# Designing a minibinder against ejaculatory bulb-specific protein 3-like

The target is ejaculatory bulb-specific protein 3-like from Nesoprosopis, possibly a single domain of it. Its site is a mostly helical surface with a nonpolar centre flanked by arginines.

Target sequence: MRCYIVLLTLSLLACTYAQDRYSDRYDNIDILSILGNEQQRNEYYNCLMGMGPCVTEAQNYFKGIFPEMITTNCRKCTPRQNVYLFMVQNWYQRNQPERWTALVNRMNSIQQQSQPSGT

Starting minibinder, 72 residues: MNLEKLLSPEKYEMLKKVIRQILTMPDFVLSKEEKDEIIKEAIKIMLKTDDEELVDAYFDFMVEEVEKELNQ

At the start, binder helix 1 sets Met14, Val18, Gln21 and Ile22 against a patch formed by target Phe86, Met87 and Asn90. Helix 2 covers target Leu32, Pro79, Arg80, Asn82 and Val83, and also reaches Phe86 and Met87.

All structures and effects on binding described here are computed predictions, not laboratory measurements. Each variant is built on and compared with the current lead, the best design so far. Edits always refer to the binder.

## 1. K17Y + E37K + E41K

K17Y + E37K + E41K underperforms the starting design by a wide margin in silico. Originally, binder Glu37 and Glu41 rest on target Pro79, Glu41 forms a salt bridge with target Arg80, and binder Lys17 lies near target Arg94. The variant has no reliable placement. New lysines near Arg80 may be repelled, though the tyrosine's effect cannot be separated from theirs.

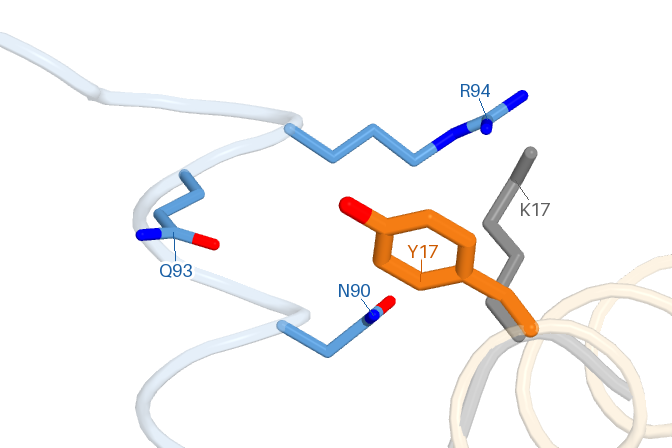
K17Y overlaid on the earlier pose near target Asn90, Gln93 and Arg94, with the old side chain gray, the new one orange and target residues blue. Here and below, any dashes link polar atoms that lie close in one sampled model; the description keeps to bonds found in a majority of the models.

## 2. I22F + E41Q + I45R

With I22F + E41Q + I45R, the design heavily underperforms in silico, and its position on the target becomes uncertain. In the current lead, binder Ile22 meets target Phe86, while Ile45 nestles among target Leu32, Arg80, Val83 and Met87. Arginine plausibly suits that greasy, positively edged patch poorly, and glutamine at 41 cannot form the salt bridge.

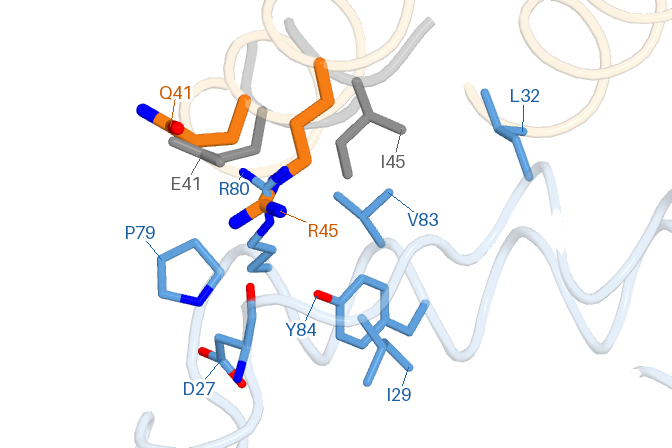
I45R and E41Q overlaid on the earlier pose, with target residues including Leu32, Pro79, Arg80 and Val83.

## 3. I22P + I38Y + A42Y

In silico, I22P + I38Y + A42Y greatly underperforms the current lead. Binder Ile38 normally touches target Pro79, Asn82 and Phe86, and Ala42 sits against target Val83. No trustworthy complex emerges, perhaps because proline disturbs helix 1 or the tyrosines crowd the face of helix 2.

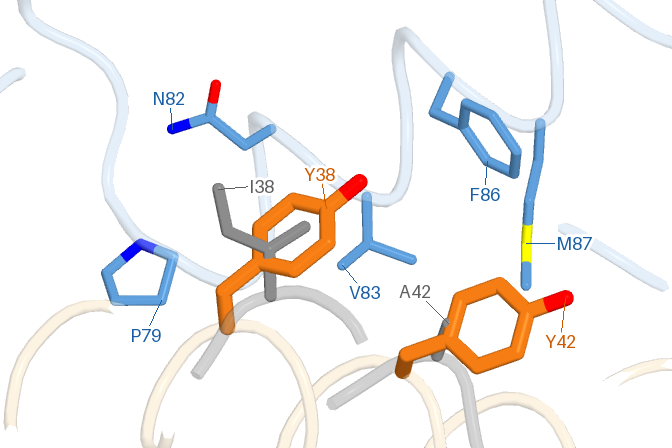
I38Y and A42Y with target Pro79, Asn82, Val83, Phe86 and Met87.

## 4. I22W + I38L

The pair I22W + I38L underperforms sharply in silico. Binder Trp22 keeps target Phe86 and adds Val83, while Leu38 retains target Pro79 and Asn82 but lets go of Phe86. Elsewhere, binder Met25 gains Phe86 and Val18 loses target Met87. The bulky indole may displace neighbouring packing even as it makes a new contact.

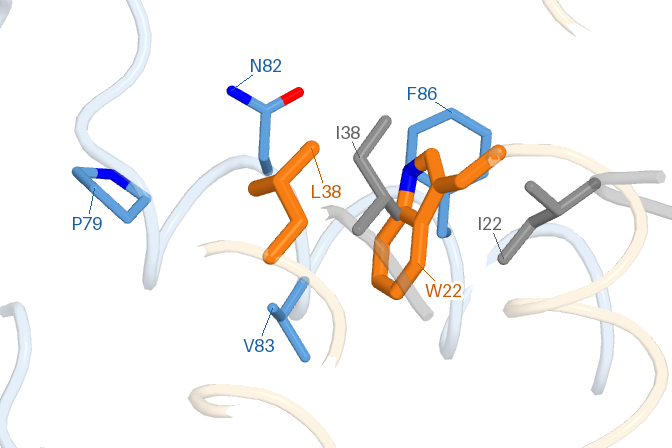
I38L and I22W beside target Pro79, Asn82, Val83 and Phe86.

## 5. A42G + I45A

A42G + I45A substantially underperforms the current lead in silico and cannot be placed with confidence. Both edits trim helix 2 side chains that cover target Val83, with Ile45 also reaching target Leu32, Arg80 and Met87. Lost nonpolar surface is a likely cause, and glycine may also loosen the helix.

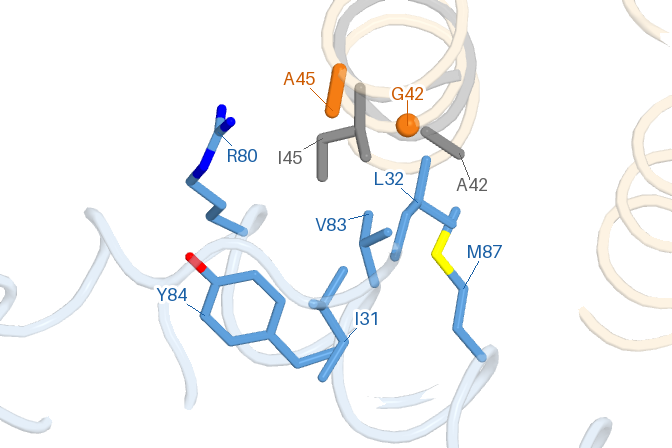
I45A and A42G overlaid on the earlier pose, with target residues including Leu32, Arg80, Val83 and Met87.

## 6. K17E + L30W + E41D

Combining K17E + L30W + E41D gives a variant that underperforms severely in silico. Binder Glu17 removes the like charge near target Arg94, loop residue Trp30 settles on target Asn82 and Phe86, and binder Met14 gains target Trp91. However, the shorter Asp41 loses the salt bridge and only grazes target Pro79, Arg80 and Val83. That loss of reach may outweigh the gains.

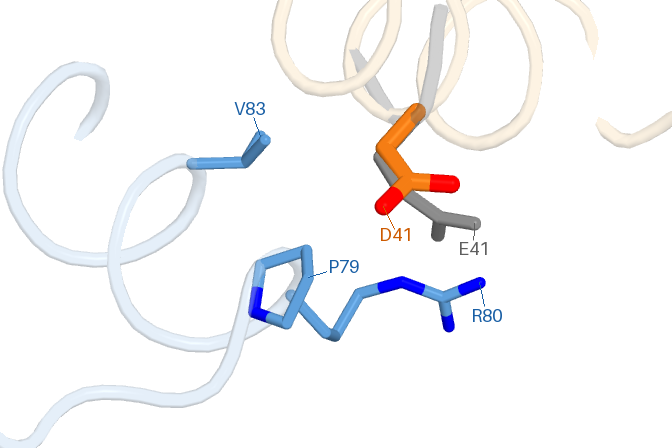
E41D with target Pro79, Arg80 and Val83.

## 7. K17E + E41Y

K17E + E41Y also underperforms by a large margin in silico, leaving no dependable pose. Glutamate at binder position 17 should be compatible with target Arg94, so suspicion falls on Tyr41. Its rigid ring may fit poorly where a flexible glutamate lies along target Pro79 and Arg80.

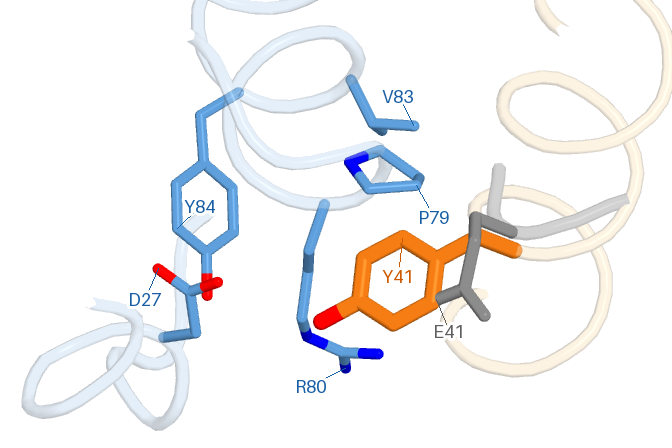
E41Y overlaid on the earlier pose, with target residues including Pro79, Arg80 and Val83.

## 8. D27N + E52P

D27N + E52P outperforms the starting design in silico, and both edits carry forward into the current lead. Neither binder position, 27 in a loop or 52 in helix 3, touches the target consistently before or after. The contacts do not explain the gain, although an effect on the binder's own fold is possible.

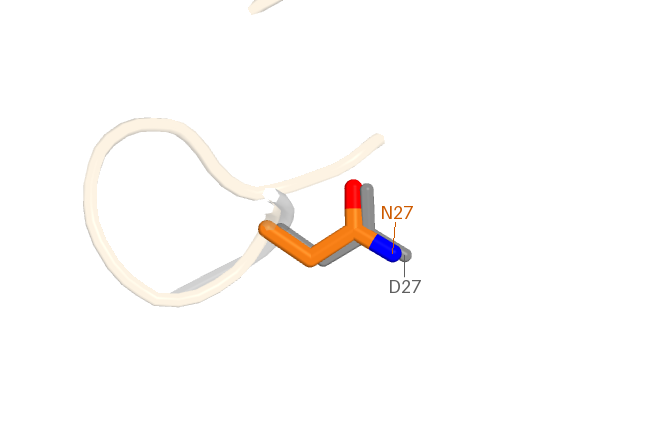
D27N, with no target residue near enough to be drawn.

## 9. L30F + E34Q

L30F + E34Q performs on a par with the current lead in silico and is not kept. Binder Leu30 already leans on target Phe86 in this lead, and Phe30 adds target Asn82. Binder Glu34, paired with target Arg21 at the start, now has no stable partner, and Gln34 merely brushes that arginine. Both positions appear to allow some variation.

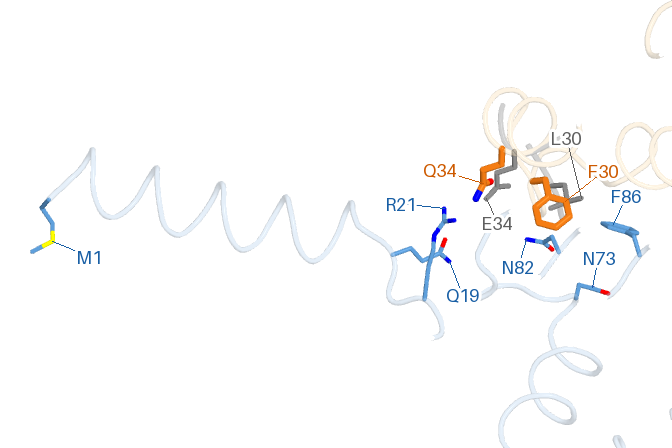
L30F and E34Q with target residues including Arg21, Asn82 and Phe86.

## 10. Q21M + I22P + E41R

In silico, Q21M + I22P + E41R strongly underperforms, and no convincing complex results. Binder Gln21 and Ile22 both contact target Phe86 in the current lead. Proline could distort that stretch of helix, while Arg41 would face target Arg80 with a like charge. Either could mask whatever the methionine does.

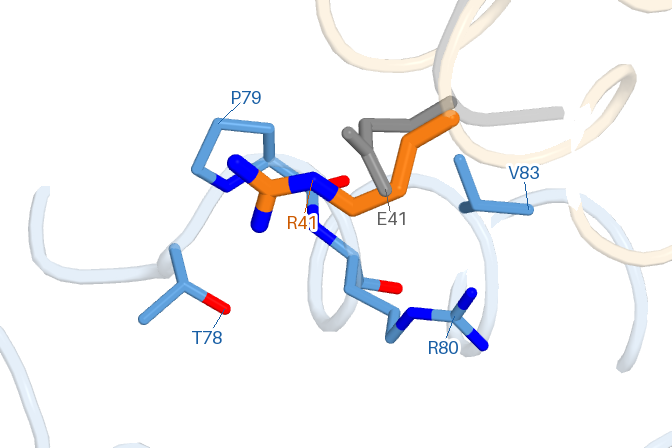
E41R overlaid on the earlier pose near target Thr78, Pro79, Arg80 and Val83.

## 11. M14Y + A42W + M46V

The variant M14Y + A42W + M46V underperforms drastically in silico. Beforehand, binder Met14 and Met46 share target Met87, and Met46 also meets target Leu32. The new contacts cannot be read reliably, but tryptophan is probably too large for the space that binder Ala42 occupies against target Val83.

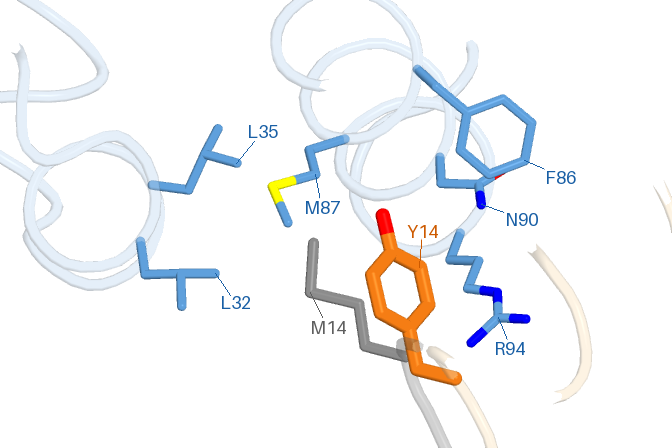
M14Y with target residues including Leu32, Phe86, Met87 and Asn90.

## 12. K11H + K17D + I38N

K11H + K17D + I38N outperforms the current lead in silico and replaces it. Binder Asp17 turns a like-charge encounter with target Arg94 into a salt bridge and hydrogen-bonds to target Asn90. His11 lightly touches target Leu32, while Asn38 only skims the surface that Ile38 covered. Binder Met14 also gains packing on target Trp91, as does Glu41 on target Arg80. The charge reversal is the most appealing explanation, but it is not tested alone.

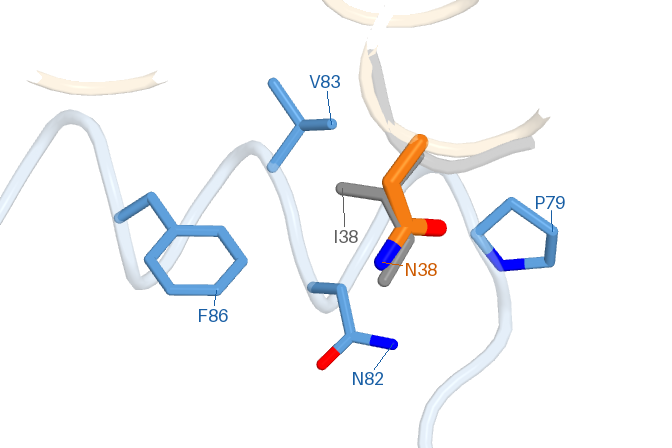
I38N beside target Pro79, Asn82, Val83 and Phe86.

## 13. D17K + Q21E

With D17K + Q21E, the design greatly underperforms the current lead in silico. Binder Lys17 lies against target Asn90 but loses both the hydrogen bond and the bridge to target Arg94. Glu21 stays on target Phe86, and binder Glu41 loses its packing on target Arg80. This fits a preference for an acid at 17, although a charge against the Phe86 ring may also cost.

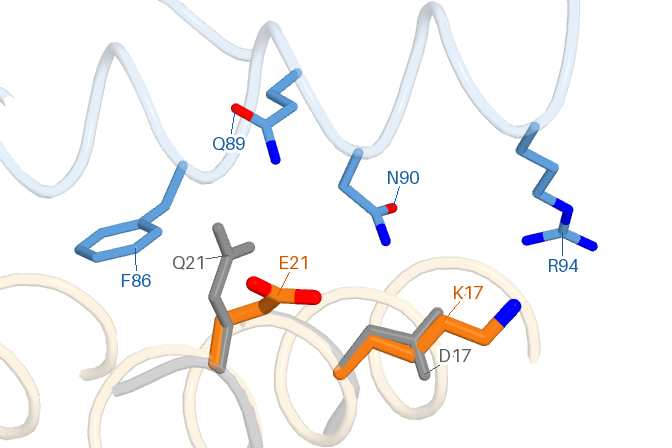
Q21E and D17K with target Phe86, Gln89, Asn90 and Arg94.

## 14. Q21M + M46F

In silico, Q21M + M46F outperforms the current lead, and both edits are kept. Binder Met21 extends from target Phe86 to Gln89 and Asn90, while Phe46 takes over the contacts with target Leu32 and Met87. Binder Leu30 regains Phe86, but Met14 leaves target Met87 and Trp91, and Asp17 trades its Asn90 hydrogen bond for packing. Fuller nonpolar coverage from either edit may account for the gain.

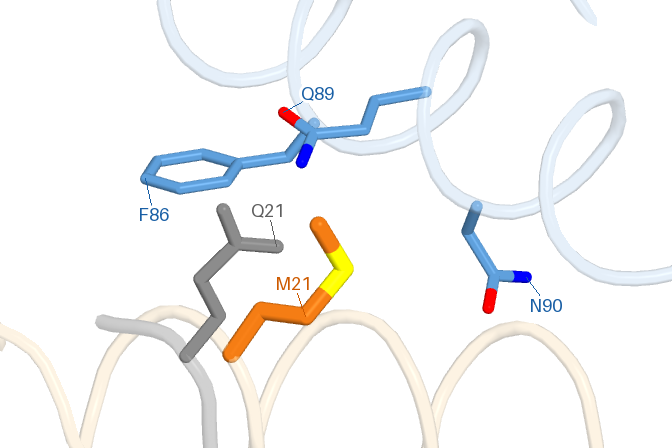
Q21M with target Phe86, Gln89 and Asn90.

## 15. E34D + E41M

E34D + E41M roughly matches the current lead in silico and is set aside. Binder position 34 has no lasting contact either way. Met41 gives up the salt bridge but stays along target Pro79 and Arg80 and adds Val83. Packing by a long, flexible side chain can apparently stand in for the charge pair.

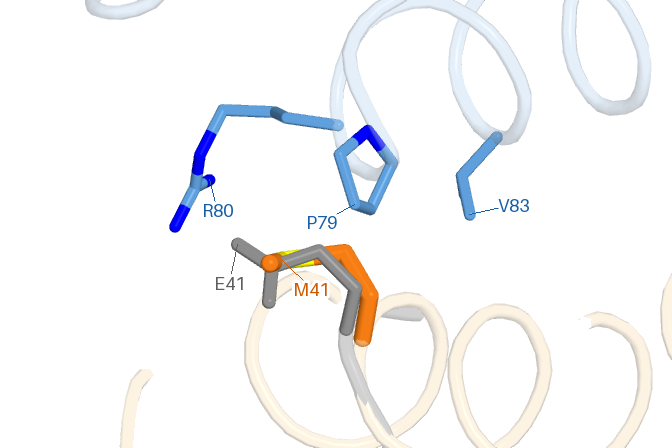
E41M beside target Pro79, Arg80 and Val83.

## 16. I22W + F46L

The edits I22W + F46L underperform heavily in silico. Binder Trp22 spreads from target Phe86 onto Asn82 and Val83, and Leu46 keeps target Leu32 and Met87. Binder Met14 regains Met87, but Val18 loses it and Met21 leaves target Gln89 and Asn90. As in variant 4, tryptophan seems to unsettle helix 1, though the smaller residue at 46 may contribute.

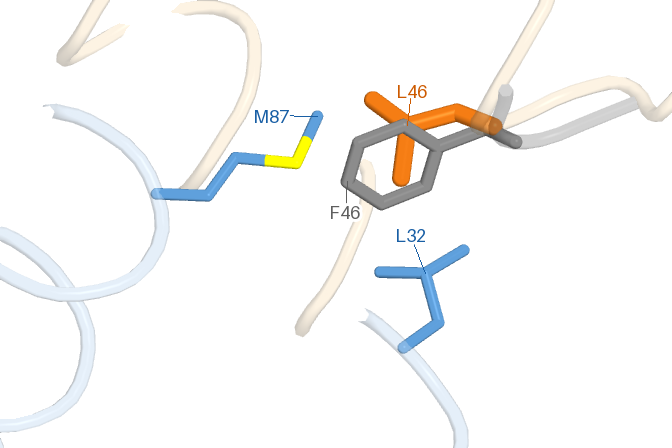
F46L with target Leu32 and Met87.

## 17. E34S + E37T

E34S + E37T comes out about level in silico, so the current lead stays. Binder Ser34, like the glutamate, has no persistent partner, and Thr37 preserves the contact with target Pro79. Neither negative charge appears necessary.

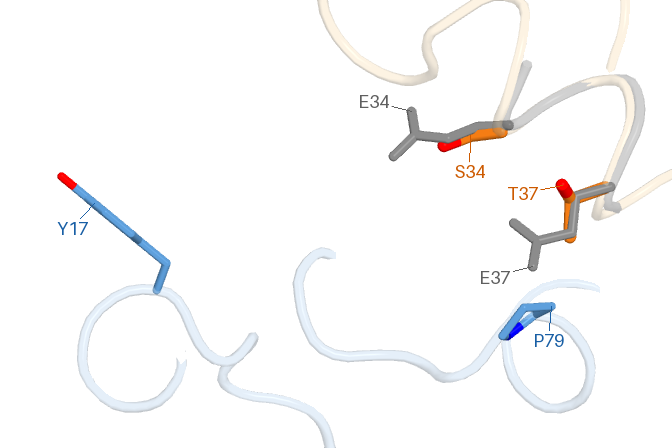
E37T and E34S with target Tyr17 and Pro79.

## 18. D17E + K44Q

In silico, D17E + K44Q makes little difference and is not adopted. Binder Glu17 only brushes target Asn90 and Arg94, position 44 stays at the fringe of target Arg80, and binder Glu41 gains target Val83. An acid at 17 may therefore suffice even without a firm salt bridge.

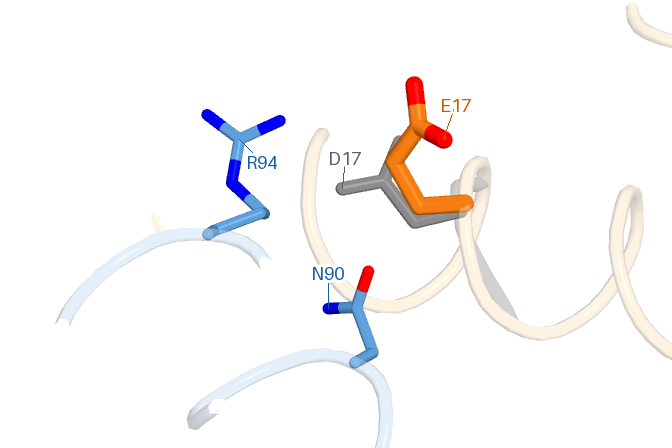
D17E near target Asn90 and Arg94.

## 19. I22A + I45V

I22A + I45V underperforms the current lead by a wide margin in silico. Binder Ala22 scarcely reaches target Phe86, and Val45 keeps target Arg80 and Met87 but loses Val83 and Tyr84. Binder Asp17 recovers its hydrogen bond to target Asn90, which apparently cannot offset the thinner nonpolar packing.

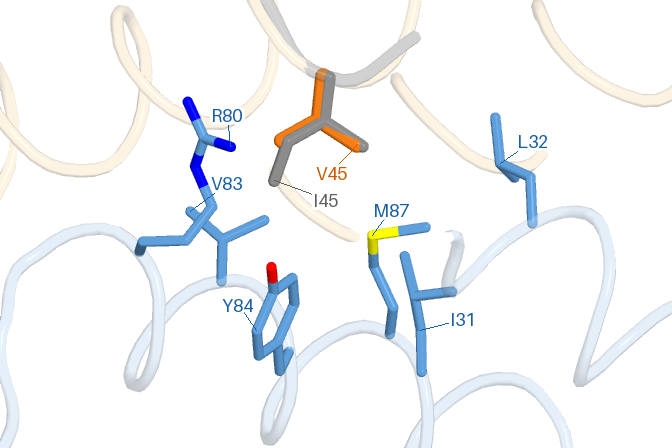
I45V with target residues including Arg80, Val83, Tyr84 and Met87.

## The resulting design

The best design overall is variant 14, carrying K11H + K17D + Q21M + D27N + I38N + M46F + E52P. It far outperforms the start in silico, and its interface is predicted with confidence.

Final sequence: MNLEKLLSPEHYEMLKDVIRMILTMPNFVLSKEEKDENIKEAIKIFLKTDDPELVDAYFDFMVEEVEKELNQ

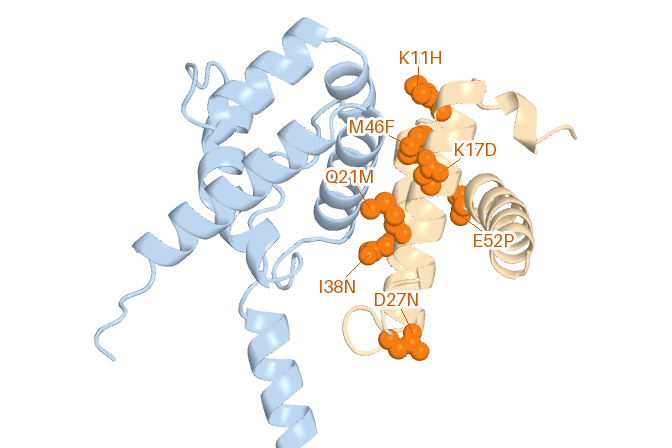
The whole final complex, with the target pale blue, the binder pale orange and side chains that differ from the start as orange spheres.

## What this target wants from a binder

The predictions favor a closely fitted nonpolar core. Binder Val18, Met21, Ile22, Met25 and Leu30 surround target Phe86, while binder Ala42, Ile45 and Phe46 together cover target Leu32, Val83, Tyr84 and Met87. Size appears to matter: every variant that changes Ile22, Ala42 or Ile45 does far worse, although each carries other edits too.

At the rim, the predictions favor an acid at binder position 17 facing target Arg94, and a long, flexible glutamate or methionine at 41 along target Pro79 and Arg80. Binder His11 rests on target Leu32, and position 38 accepts a polar asparagine against target Asn82. Binder positions 34, 37 and 44 tolerate the neutral polar replacements tried.

The modelled results argue against positive charge at binder positions 17, 41 or 45, aspartate or tyrosine at 41, and proline or glycine in the core helical positions. They also discourage aromatic rings at 22 or 42 and smaller side chains at 22 or 45.